The target is a bacterial SCP2 domain-containing protein, and the sequence used here may cover just one of its domains. Its binding site is mostly helical, with a hydrophobic patch bordered by charged and polar side chains.

Target sequence: MAEVKVKEGEELNGLGVILKETMDKNLQDPGKYRAVEKLNASVVIRETSSRVAVTLHFRRGEIEIQNDAIERPTAYQEAGFENLAYISSGQLSPTWALLTGKMRVRGNLLTLLKISRIMVLKG

Starting minibinder, 82 residues: MREYLASFRRALRLTSGIPERALVILRWYRAHFRDYPGPRARRVAEEIERAIDEAERLLEREGKERAREYIERFRREFDRDH

The predicted pose of the binder on its target:
């Protein structure tokens, strides 16, 4: 019964709510769960204009989400709200978003590739 | 507010009514409008919530074609009203 846990005592911001919903659905697929199952990393996701952010903690089979960015995450991803929605719905490829400047990333790119399996609509 | 409504309309139109894609867009914009201040944003979020509920119900009970037809109708009505 894989699901993303909310950090104790937190009420997720809107970005966190939708990300948790999306990931919880994807984690029902055993193949997608296996893609992140062994990951030990922290990932910050930020919306560009509002600066709203969340941090995902992957701890070898446990996934936790919290509000706000932590310092020195393993990986960092930032995009505007519309582009995040397009990526999530499968209407904009993450690669194309990077090439056209619609998404900015830093840190461990392999980590970002692995989590994309649970953050994007499976078409 | 005007920019976000335009963004929503554009995003929803690009789904071409495909239910799986439209539901992702609806959920993203519901979350956005829930965080946006004011009674208009709250009403829009409620409209989107009802659309999510109906589209999911139609997908479950009647199939993709019916859900697509509903989503296209919702989009046209939303464009008219906003």
């Amino acid at each position: 019964m894989a699901e993303v846990k909310v950090k104790e005592g937190e009420e997720l911001n809107g970005l966190g709510v939708i990300l948790k919903e999306t990931m919880d659905k994807n984690l029902q697929d055993p193949g997608k769960y296996r893609a992140v199952e062994k990951l030990n990393a922290s990932v910050v996701i930020r919306e560009t204009s509002s600066r709203v952010a969340v941090t995902l903690h992957f701890r070898r089979g446990e996934i936790e989400i919290q509000n706000d960015a932590i310092e020195r995450p393993t990986a960092y991803q930032e995009a505007g709200f519309e582009n995040l929605a397009y990526i999530s719905s499968g209407q904009l490829s993450p690669t194309w978003a990077l090439l056209t400047g619609k998404m900015r990333v830093r840190g461990n790119l392999l980590t970002l590739l692995k989590i994309s399996r649970i953050m994007v609509l499976k078409g | 507010m005007r920019e976000y409504l335009a963004s929503f309309r554009r995003a929803l139109r690009l789904t071409s009514g495909i239910p799986e894609r439209a539901l992702v867009i609806l959920r993203w914009y519901r979350a956005h409008f829930r965080d946006y201040p004011g009674p208009r944003a709250r009403r829009v979020a409620e409209e989107i919530e009802r659309a999510i509920d109906e589209a999911e119900r139609l997908l479950e009970r009647e199939g993709k074609e019916r859900a697509r037809e509903y989503i296209e109708r919702f989009r046209r009505e939303f464009d008219r009203d906003h």

Every complex described here is a computed model, and every binding outcome is a prediction drawn from those models rather than a measurement.

In the starting design, the binder's second helix lays Trp28 against the patch formed by target Leu15, Ile18, Leu19, Phe81, Leu84, Ala85 and Ser88. The binder's first helix runs past target Glu82 and Tyr86. Each variant is made from, and compared with, the best design so far, called the reference.

For the binder carrying R10P, the predicted association with the target is disfavored relative to the reference. Arg10, in the binder's first helix, forms a salt bridge with target Glu82, and with proline there the model cannot place the binder reliably. Proline both removes the charge and interrupts helical hydrogen bonding, so either could be responsible. Arg10 stays.

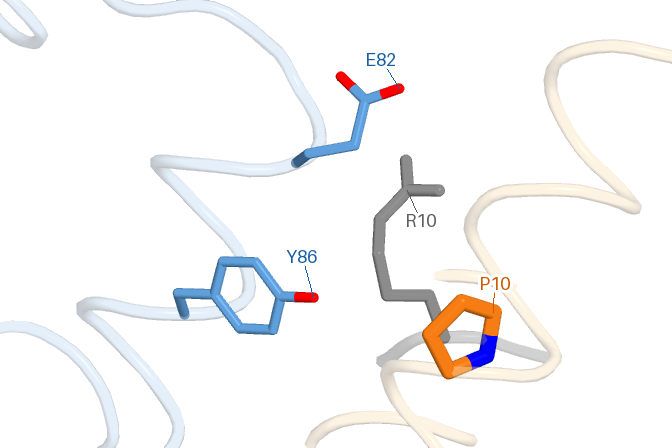
R10P beside target Glu82 and Tyr86, with the old side chain in gray, the new one in orange and target residues in blue. Here and below, any dashes link polar atoms that lie close in one sampled model; a bond that most other predictions lack is treated as absent in the text.

With R21H, predicted binding is essentially unaffected. Arg21, in the binder's second helix, rests against Gln91 in a target loop. Histidine hydrogen-bonds to that glutamine instead, and binder Thr15 also settles against it. The new contacts seem to be worth about as much as the old one, and the reference is unchanged.

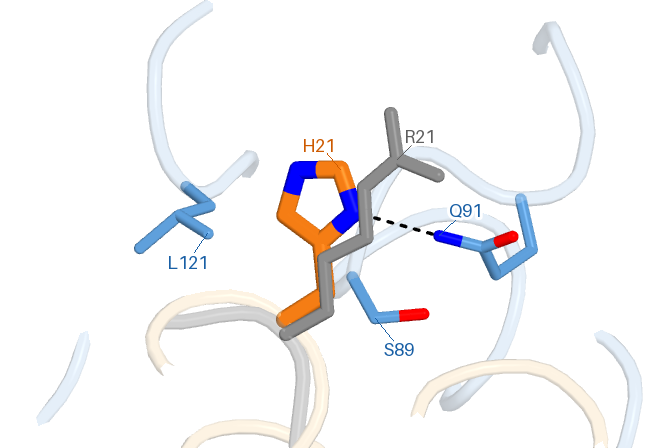
R21H with target Ser89, Gln91 and Leu121.

Following T15Q, the target is expected to be bound about as well as by the reference. Thr15, in the binder's first helix, only grazes target Gln91, while the longer glutamine reaches it with a hydrogen bond. Binder Ser7 also gains a hydrogen bond to target Glu82. Such bonds may bring little net benefit when they replace bonds to water. The substitution is not kept.

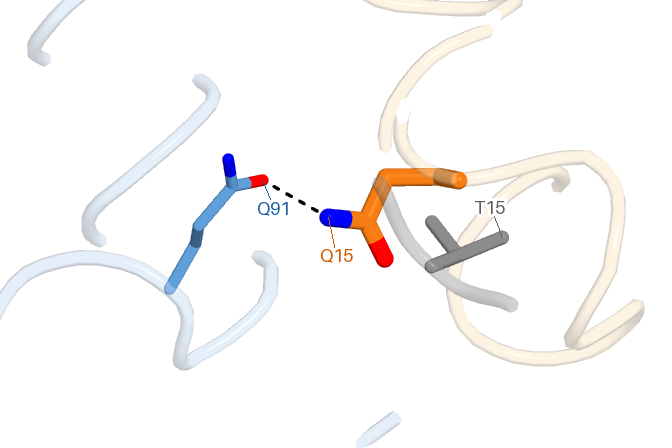
T15Q beside target Gln91.

The R27D+W28M variant, modelled in complex with the target, is seemingly a far weaker binder. In the reference, binder Arg27 lies near the like charge of target Lys25, and binder Trp28 covers the hydrophobic patch while hydrogen-bonding to target Ser88. The variant has no dependable binding arrangement. Aspartate should ease the repulsion, which makes loss of the broad indole ring the likelier cause, although this pair does not separate the two. Both are discarded.

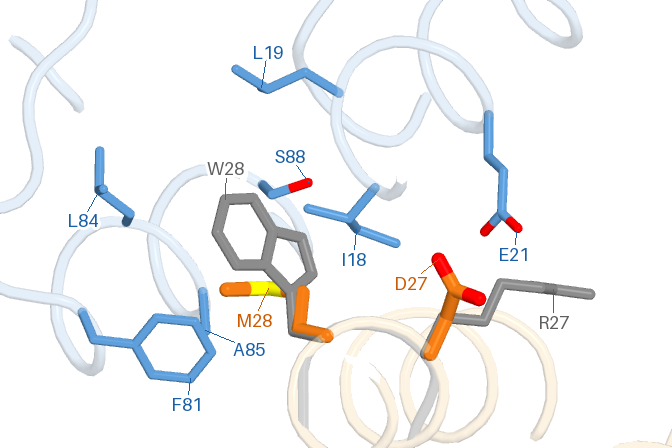
R27D+W28M laid onto the reference's pose, with target residues including Ile18, Glu21, Phe81 and Ser88.

For W28Q, the predicted binding outlook is strongly negative. Here the binder's tryptophan is replaced alone, and that is enough to leave the model unsure where the binder sits. Glutamine could in principle still donate a hydrogen bond to target Ser88, but it is probably too small and polar to cover the surrounding hydrophobic side chains. Trp28 remains.

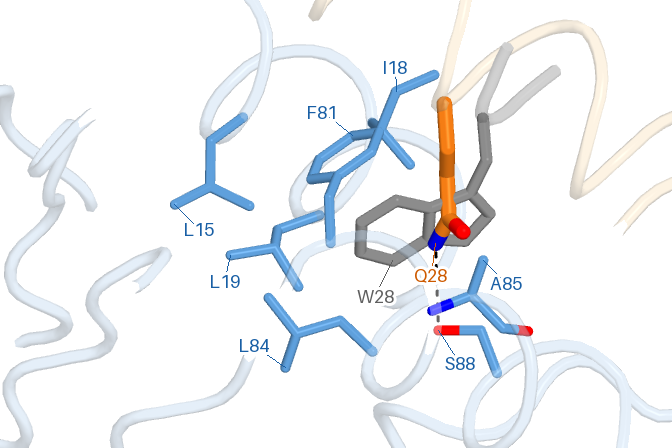
W28Q among target Leu15, Ile18, Leu19, Phe81, Leu84, Ala85 and Ser88.

It would seem that L14R leaves predicted affinity for the target higher. Leu14, in the binder's first helix, lies against target Tyr86, and arginine preserves that contact. Its long stem can pack much as leucine does, while its positive tip may interact favorably with the aromatic ring. The hydrogen bond from binder Ser7 to target Glu82 also appears, though it brought no clear gain with T15Q. This variant becomes the reference.

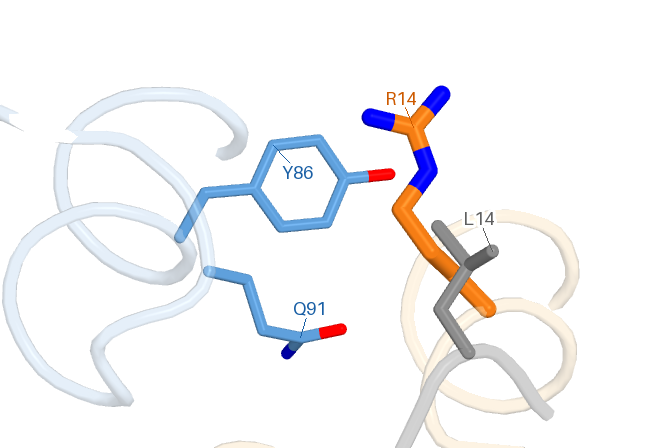
L14R with target Tyr86 and Gln91.

For the binder carrying S7H+W28L, the computed association is heavily disfavored relative to the reference. The pair removes both the serine that bonds to target Glu82 and the tryptophan that spans the hydrophobic patch, and no well-defined complex emerges. The result for W28Q suggests that losing the tryptophan could be enough, but the histidine's share is unknown. Neither substitution is retained.

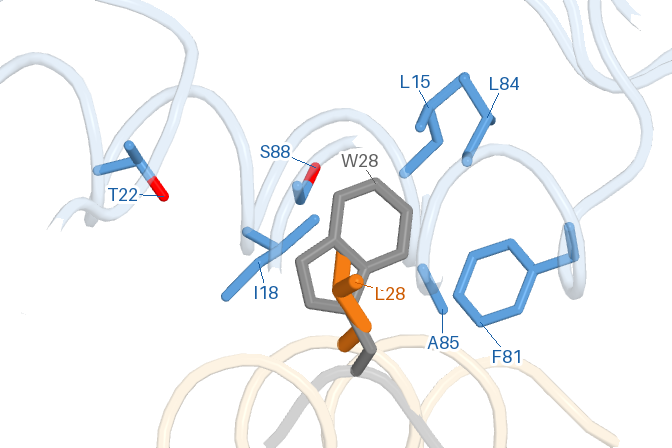
The W28L substitution of S7H+W28L, with target residues including Ile18, Thr22, Phe81 and Ser88.

With A11G+R21N, predicted binding suffers greatly. In the reference, binder Ala11 touches target Tyr86 and binder Arg21 touches target Gln91, whereas the variant's placement is uncertain. Glycine gives up a methyl contact and tends to loosen a helix, and asparagine is shorter than arginine and a poorer helix former. Position 21 has already tolerated histidine, which casts some suspicion on the glycine, but neither change is isolated. Both are dropped.

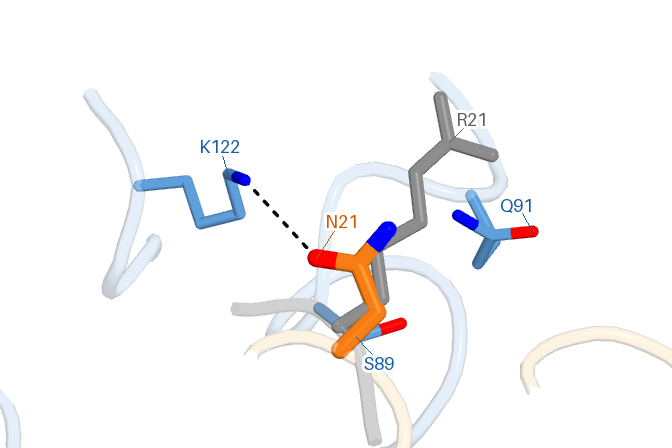
The R21N substitution of A11G+R21N, with target Ser89, Gln91 and Lys122.

Following S7E, the target is expected to be bound less well than by the reference. Binder Ser7 hydrogen-bonds to target Glu82. Glutamate still touches that residue, but sets one negative charge beside another. Trading a hydrogen bond for repulsion plausibly explains the loss, and the serine is kept.

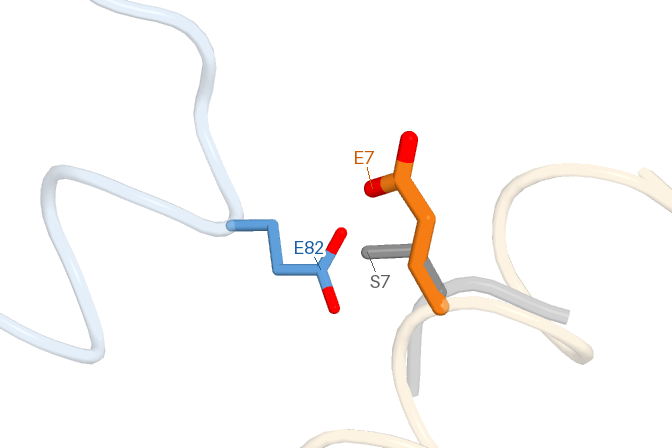
S7E beside target Glu82.

The A11H variant appears in the model to be a much weaker binder. Ala11 sits against target Tyr86, and with histidine in its place the binder finds no convincing fit. The likely reason is space: the first helix may pass too close to the target here to accommodate a ring. The reference keeps its alanine.

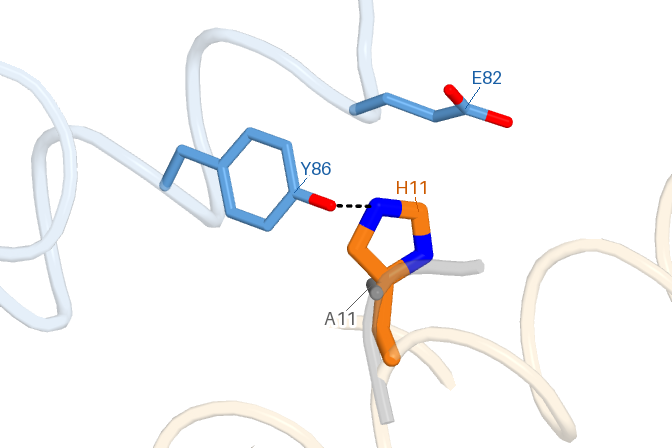
A11H with target Glu82 and Tyr86.

For R14M, the computed binding outlook is negative. Methionine maintains the contact with target Tyr86, while binder Asp35 loses its packing against target Gly14 elsewhere in the interface. Leucine, methionine and arginine all reach the tyrosine, and arginine is favored over both of the others. This suggests that its charged, hydrogen-bonding tip adds something to plain packing. Arg14 stays.

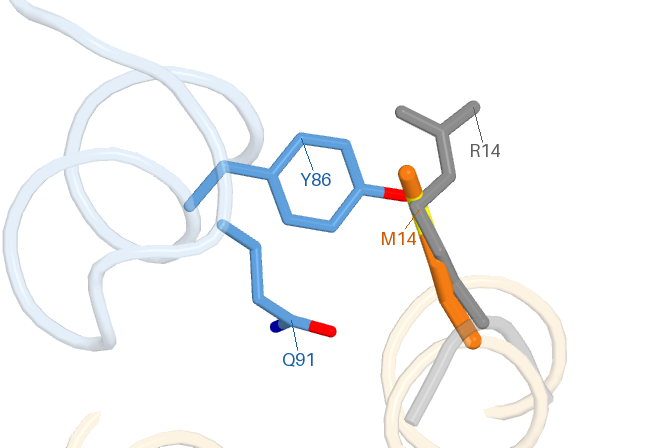
R14M with target Tyr86 and Gln91.

It would seem that R27F+R40S leaves modelled affinity far lower. Binder Arg27 sits near target Lys25, and Arg40, in the binder's third helix, has no consistent contact with the target. Although an apparent repulsion is removed, the complex can no longer be modelled with confidence. The contacts do not explain this, and neither substitution can be blamed alone. Both arginines remain.

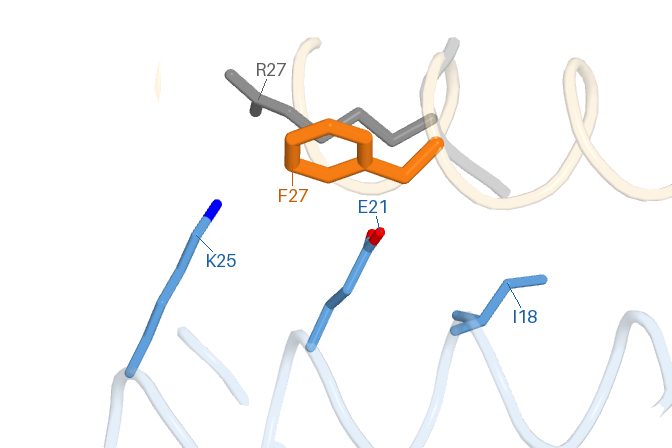
The R27F substitution of R27F+R40S, with target Ile18, Glu21 and Lys25.

For the binder carrying Y4E+Y36H, the predicted association is favored over the reference. Tyr4, in the binder's first helix, only brushes target Glu47, Ser49, Ser50 and Phe81, and glutamate there makes no lasting contact. Binder position 36, in a loop, has no steady partner before or after. Binder Asp35 again loses its packing against target Gly14, so that contact seems dispensable. The contacts do not account for the gain, which could come from either substitution or both. The pair is carried forward in the new reference.

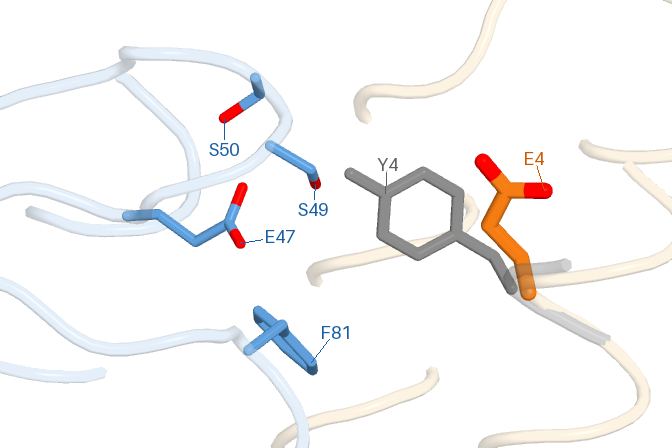
The Y4E substitution of Y4E+Y36H, with target Glu47, Ser49, Ser50 and Phe81.

With A11K, computed binding suffers severely. Lysine might in principle pair with nearby target Glu82, yet replacing the alanine that rests on target Tyr86 leaves the binder without a reliable position. Histidine and lysine differ in shape and chemistry, but both are much larger than alanine, which strengthens the inference that room is limited. Ala11 is retained.

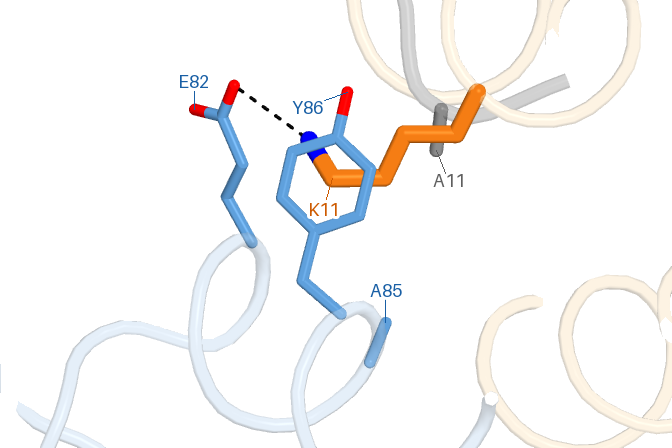
A11K with target Glu82, Ala85 and Tyr86.

Following W28L, the target is predicted to be bound far less well than by the reference. Leucine still touches target Ile18 and Ala85, but the contacts with target Leu15, Leu19, Phe81, Leu84 and Ser88 are gone, including the hydrogen bond. Hydrophobic character alone thus appears insufficient, and the patch seems to need the reach and flat surface of the indole. The substitution is set aside.

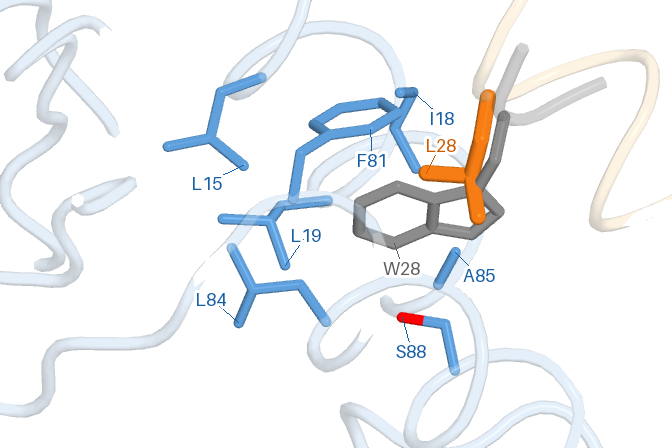
W28L among target Leu15, Ile18, Leu19, Phe81, Leu84, Ala85 and Ser88.

The H32M variant, modelled with the target, is seemingly a stronger binder. Position 32 lies one turn beyond Trp28 in the binder's second helix and meets target Phe81 with either side chain. Flexible, nonpolar methionine probably fits the phenyl ring better than polar histidine does and costs less to remove from water. Binder Asp35 also regains its packing against target Gly14. The substitution is kept.

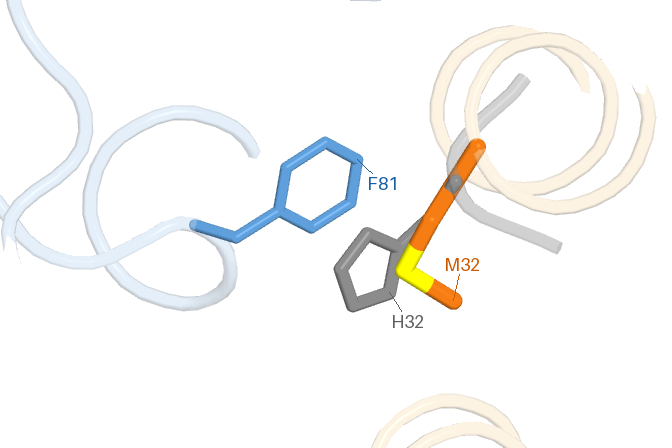
H32M beside target Phe81.

The best design overall is Y4E+L14R+H32M+Y36H. It is predicted to bind far better than the starting design, and its interface is modelled with confidence.

Final sequence: MREELASFRRALRRTSGIPERALVILRWYRAMFRDHPGPRARRVAEEIERAIDEAERLLEREGKERAREYIERFRREFDRDH

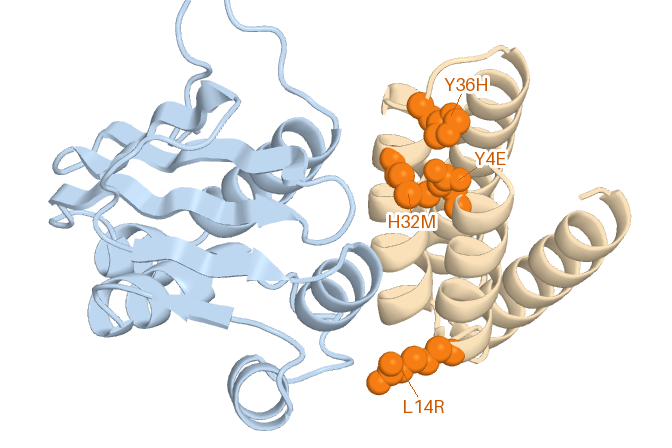
The whole final complex, with the target in pale blue, the binder in pale orange and the side chains that differ from the start as orange spheres.

Against this target, the predictions favor a helix that presents tryptophan at binder position 28, spanning the hydrophobic patch and hydrogen-bonding to target Ser88. Beside it, methionine is preferred to histidine at position 32, facing target Phe81. Binder Val24, Ile25 and Tyr29 extend this packing, while binder Arg30 pairs with target Glu21 and binder Asp35 bonds to the backbone of target Gly14, although these positions are untested.

On the binder's first helix, the predictions favor a small alanine at 11 and arginine at 14, both against target Tyr86. In the final model that arginine also hydrogen-bonds to the backbone of target Gln91. Target Glu82 is suited by a hydrogen-bond donor and a positive charge, supplied by binder Ser7 and Arg10. New hydrogen bonds to target Gln91 from binder positions 15 and 21 make little predicted difference. The changes to avoid in the binder are a smaller side chain at 28, bulk at 11, a negative charge at 7, proline at 10 and a purely nonpolar replacement for Arg14.